Researcher: The target is a zinc finger CGNR domain-containing protein from Actinomycetota: MQLSSVTQSEIRVTLELAFQLANRATDDTLDIRQTLLDDGFSRAATASSASIHRVGRRLAQLTPLLRELHAMTTLDAAARINEELTELPIAPAIVEHDGVPAHIHWTPNTATFDDQVITDIVIALAQEVCEHGTARFGRCDAEGCDDLFYDATRNRSRRFCDDPRCASRTHTADHRARRKAGAP

The starting antibody Fv is: VH: QVQLQQSGPEDVKPGASVKISCKASGYSITDSIYSWNWVKQSPGKGLEWLAHIEVDGDALYNPSLKSRATLTVDKSSSTVYLELRSLTSEDSSVYYCARMDYGPNEVAMAYWGQGTTVTVSS VL: DIVMTQTPSSLPVSLGDQASISCRSSQSLVLSDGITFLEWYLQKPGQSPKLLIYKVSNRASGVPDRFSGSGSGTDFTLKISRVEAEDLGIYYCFQIHDGRFTFGAGTKLELK

How does it sit?

Modeller: The structures and binding effects are all model predictions, with no assay behind them. Binder residues are marked HC or LC for heavy or light chain, numbered sequentially along each; unmarked residues are the target's. HC Tyr102, HC Val107 and LC Ile96 gather around the helical stretch from Ser42 to Thr46, while HC Ile33 reaches Arg43 and loop residue Asn109.

Researcher: With that as the parent, what about asparagine in place of HC Val107?

Modeller: The valine rests against Ser42. Predicted binding is much weaker, and no reliable pose emerges. A polar amide may be costly to bury here.

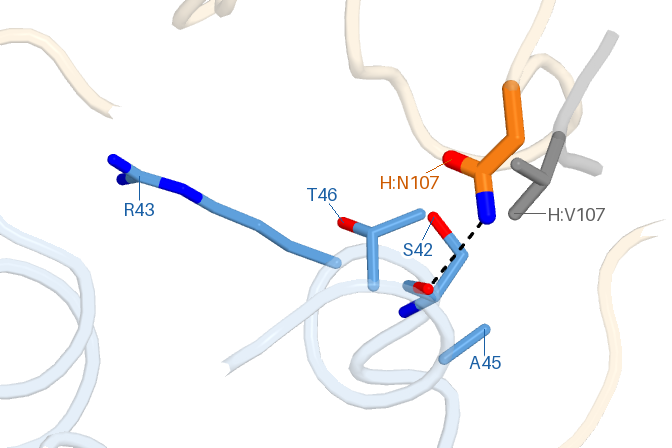
Asparagine (orange) in place of HC Val107 (gray), with target Ser42, Arg43, Ala45 and Thr46 in blue. Throughout, dashed lines are the polar contacts of just the one model drawn; the text follows the consensus of the predictions, so the two can differ.

Researcher: Tyrosine in place of HC Asp31?

Modeller: The aspartate grazes Val95 and Asn109. The substitution is predicted to be neutral. Tyrosine lies against Ala93, Val95 and Asn109 and hydrogen-bonds to the last, so the contacts leave the lack of gain unexplained.

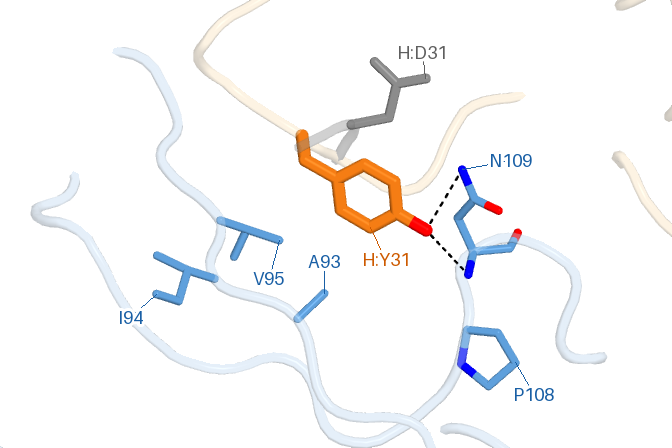
Tyrosine in place of HC Asp31, near Ala93, Val95 and Asn109.

Researcher: Methionine in place of LC Ile96?

Modeller: Isoleucine sits against Ala45. Predicted affinity decreases sharply, and the variant cannot be placed with confidence. This spot may need a compact, branched side chain.

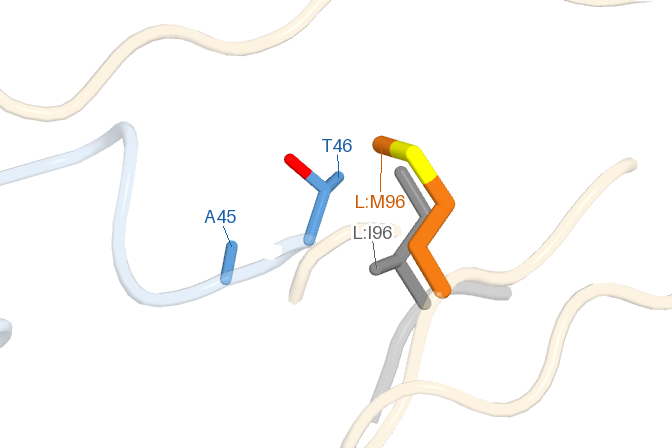
Methionine in place of LC Ile96, beside Ala45 and Thr46.

Researcher: Threonine in place of HC Glu106?

Modeller: Glutamate only brushes Ser42. Predicted binding is essentially unchanged. Threonine hydrogen-bonds to Ser42 through its backbone, suggesting the side chain matters little.

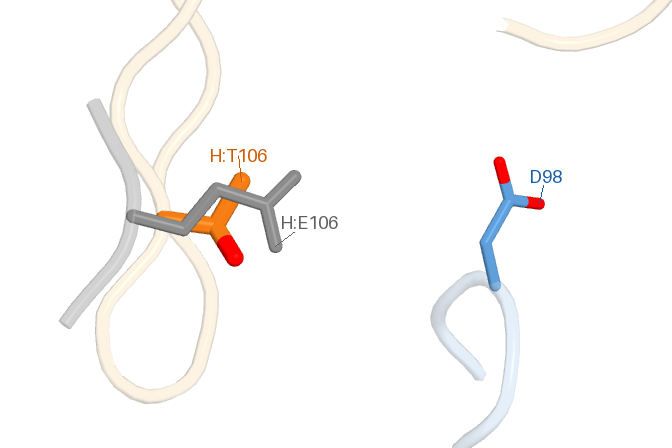
Threonine in place of HC Glu106, with target Asp98.

Researcher: Tyrosine in place of HC Leu60?

Modeller: Leucine leans on Ser48. The substitution is predicted to strengthen binding, and this variant becomes the parent. Tyrosine covers Ser48 and Thr46 and hydrogen-bonds to the Thr46 backbone. Its reach and hydroxyl probably outweigh light-chain contacts lost at Leu37 and Ala45.

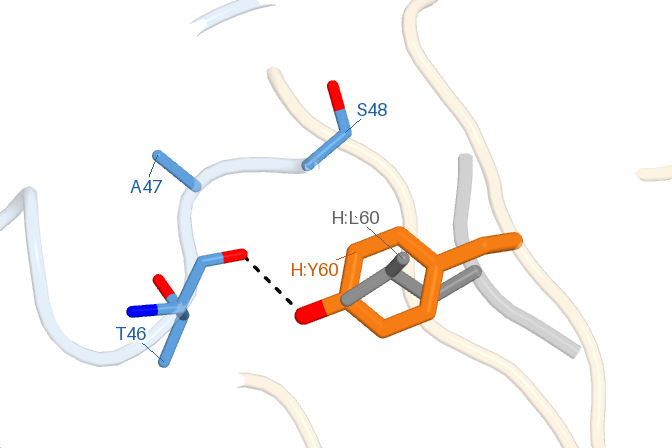
Tyrosine in place of HC Leu60, beside Thr46, Ala47 and Ser48.

Researcher: Glycine in place of LC Leu31?

Modeller: Leucine contacts Gln34. Predicted affinity holds about level. Glycine hardly reaches Gln34, but LC Asp33 gains contact with Asp38, which may compensate.

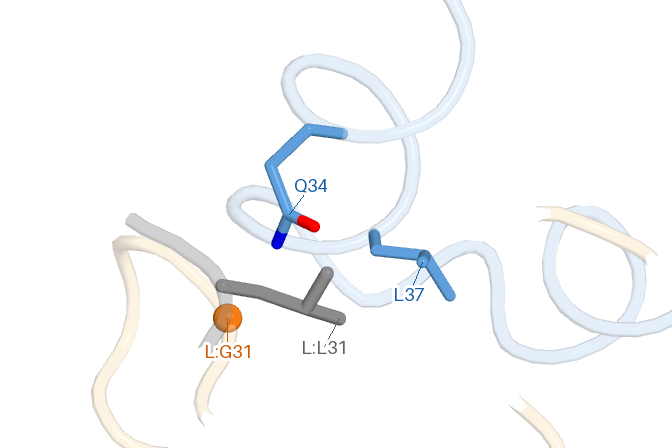
Glycine in place of LC Leu31, near Gln34 and Leu37.

Researcher: Asparagine in place of LC Asp33?

Modeller: The aspartate lies near Asp38, another negative charge. The predicted effect is neutral. Asparagine removes that pairing and hydrogen-bonds to Asp38, so the repulsion probably costs little.

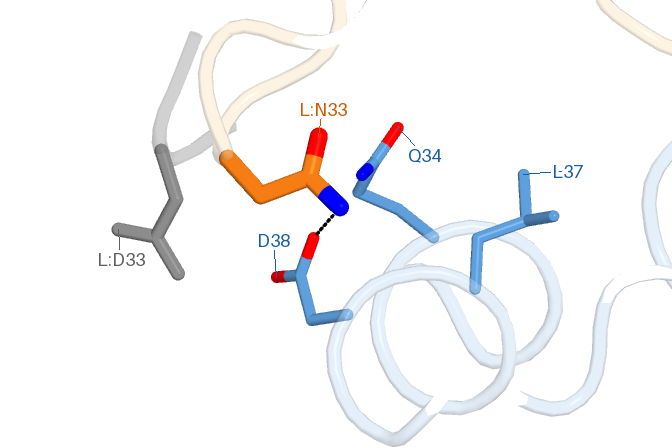
Asparagine in place of LC Asp33, near Leu37 and Asp38.

Researcher: What about arginine in place of HC Ser35, valine in place of HC Tyr60 and glutamate in place of HC Pro104?

Modeller: Serine skims Thr46, tyrosine holds Thr46 and Ser48, and proline grazes Val100. The modelled interaction gets far weaker, with no dependable pose. Crowding, a lost hydrogen bond or misplaced charge could each contribute.

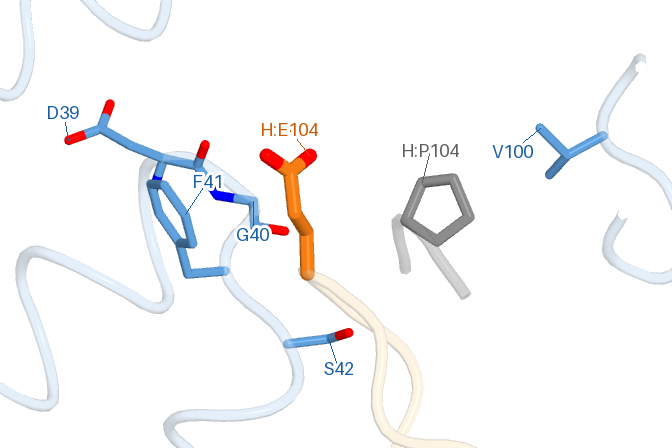
Glutamate in place of HC Pro104, overlaid on the parent's pose near Asp39, Ser42 and Val100.

Researcher: Glutamate in place of HC Asp31, proline in place of HC Ser32 and alanine in place of LC Asp98?

Modeller: The heavy-chain pair lightly touch Val95, His97 and Asn109; LC Asp98 forms a salt bridge with Arg33. The combination is predicted to be deleterious. Proline settles against His97, but alanine cannot keep the bridge, a plausible though unisolated cause.

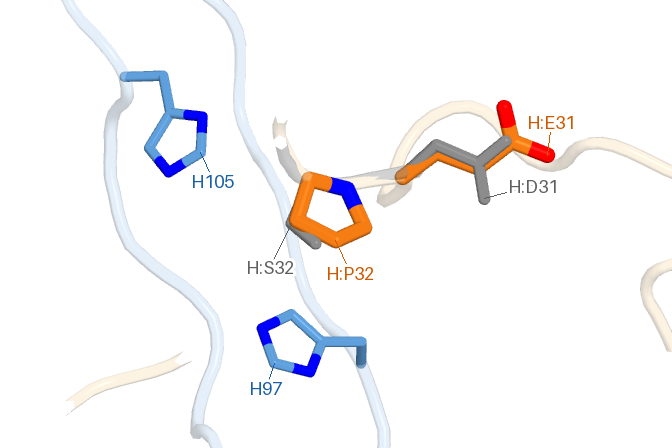
Proline in place of HC Ser32 and glutamate in place of HC Asp31, near His97 and His105.

Researcher: Proline in place of HC Thr30, serine in place of HC Asp56 and tyrosine in place of LC Leu31?

Modeller: The originals contact Val95, Thr112 and Gln34, respectively. Predicted binding stays about the same. Proline loosens from Val95, serine keeps Thr112 and tyrosine adds Leu37, perhaps an even trade.

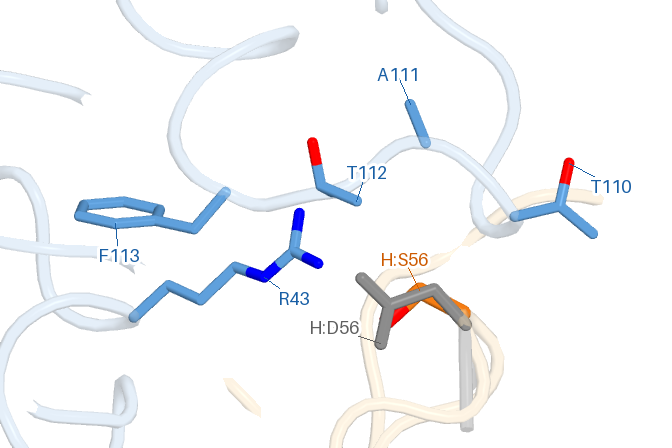
Serine in place of HC Asp56, near Arg43, Thr110 and Thr112.

Researcher: Asparagine in place of HC Tyr102?

Modeller: Tyrosine spans Ser42, Arg43 and Thr46, hydrogen-bonding to Thr46. Predicted affinity decreases. Asparagine still bonds to Thr46 and adds a backbone bond to Ser42, but packs only against Arg43. The ring's broad surface therefore seems important.

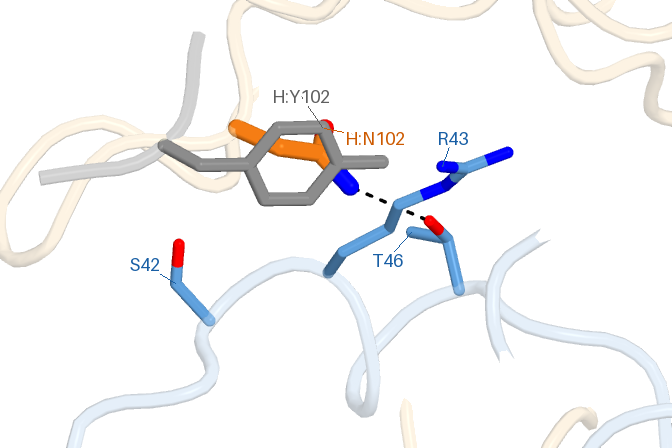
Asparagine in place of HC Tyr102, beside Ser42, Arg43 and Thr46.

Researcher: Proline in place of HC Thr30, glycine in place of HC Asp31 and tyrosine in place of HC Ile33?

Modeller: Threonine meets Val95, aspartate grazes it, and isoleucine contacts Arg43 and Asn109. The modelled interaction gets stronger, making this the parent. Proline touches little, and glycine's backbone hydrogen-bonds to His105. Tyrosine keeps isoleucine's partners, adds His105 and Gln116, and hydrogen-bonds to Thr107. Together these gains probably outweigh the lost salt bridge between HC Glu54 and Arg43.

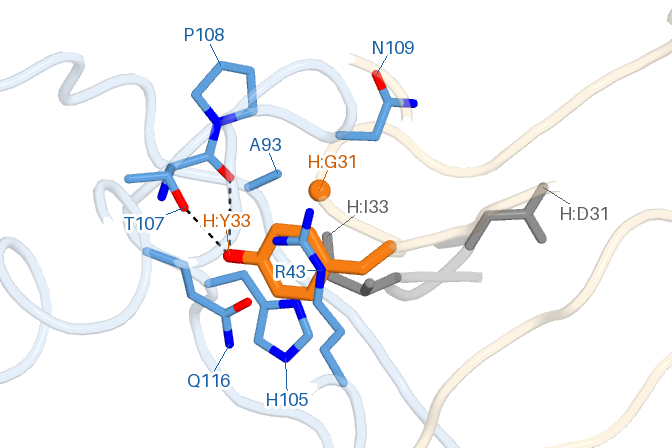
Tyrosine in place of HC Ile33 and glycine in place of HC Asp31, near His105, Thr107 and Gln116.

Researcher: Leucine in place of HC Val55, tyrosine in place of HC Gly103 and asparagine in place of LC Asp33?

Modeller: Valine contacts Thr110, glycine's backbone bonds to Ser42, and aspartate abuts Asp38. The set is predicted to be neutral. The replacements add Asn109, His97 and Leu37, respectively, but losses elsewhere, including HC Asp56's salt bridge with Arg54, may offset that.

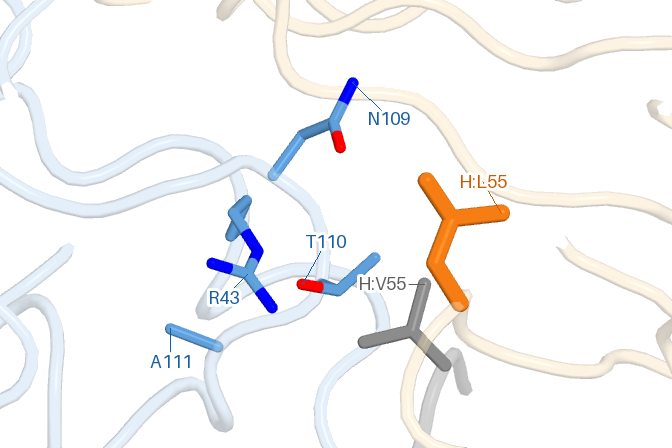
Leucine in place of HC Val55, near Asn109 and Thr110.

Researcher: Threonine in place of HC Pro30, isoleucine in place of HC Tyr33 and alanine in place of LC Gly99?

Modeller: Proline and glycine make glancing contacts, whereas tyrosine engages Thr107 and its surroundings. Predicted binding is weaker. Alanine gains a backbone bond to Ala45, but isoleucine misses His105, Thr107 and Gln116, and salt bridges to Arg54 disappear. Losing tyrosine is a likely cause, though it is not isolated.

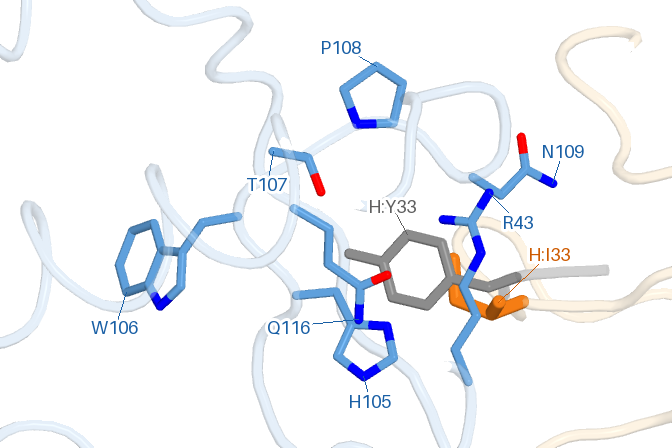
Isoleucine in place of HC Tyr33, near His105, Thr107 and Gln116.

Researcher: Lysine in place of HC Tyr33, tyrosine in place of LC Leu31 and asparagine in place of LC Asp33?

Modeller: The parent's tyrosine bonds to Thr107, while the light-chain pair contact Gln34 and Asp38. Predicted affinity scarcely moves. Lysine retains Arg43, Gln116 and the Thr107 hydrogen bonds, and both light-chain replacements reach Leu37. Length and a polar tip may matter more than the ring, unless the light chain is compensating.

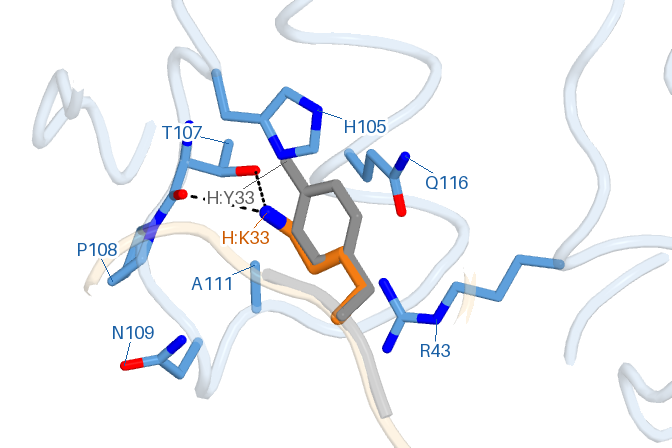
Lysine in place of HC Tyr33, near Arg43, Thr107 and Gln116.

Researcher: Which design is best overall?

Modeller: The parent carrying HC Pro30, HC Gly31, HC Tyr33 and HC Tyr60, whose predicted binding is much stronger than the starting design's, with a confidently modelled interface: VH: QVQLQQSGPEDVKPGASVKISCKASGYSIPGSYYSWNWVKQSPGKGLEWLAHIEVDGDAYYNPSLKSRATLTVDKSSSTVYLELRSLTSEDSSVYYCARMDYGPNEVAMAYWGQGTTVTVSS VL: DIVMTQTPSSLPVSLGDQASISCRSSQSLVLSDGITFLEWYLQKPGQSPKLLIYKVSNRASGVPDRFSGSGSGTDFTLKISRVEAEDLGIYYCFQIHDGRFTFGAGTKLELK

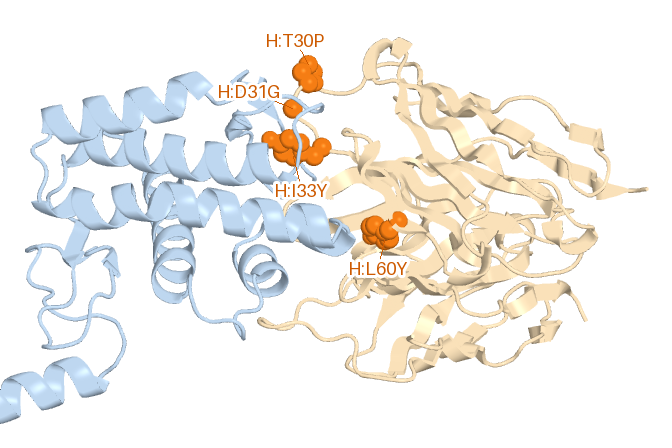
The final complex, with the target pale blue, the binder pale orange and substituted side chains as orange spheres.

Researcher: What does this target want from a binder?

Modeller: The predictions favor close packing from Ser42 to Ser48: an aromatic ring at HC 102, branched hydrophobic side chains at HC 107 and LC 96, and tyrosine at HC 60 reaching the Thr46 backbone. They also favor a long hydrogen-bond donor at HC 33 reaching Thr107, alongside HC Gly31, and possibly an acid at LC 98 facing Arg33, although that evidence comes from combined substitutions.

They disfavor small polar replacements at HC 102 or HC 107, and even hydrophobic methionine at LC 96. Extra contacts around Val95, Leu37 or Asp38 bring little predicted benefit.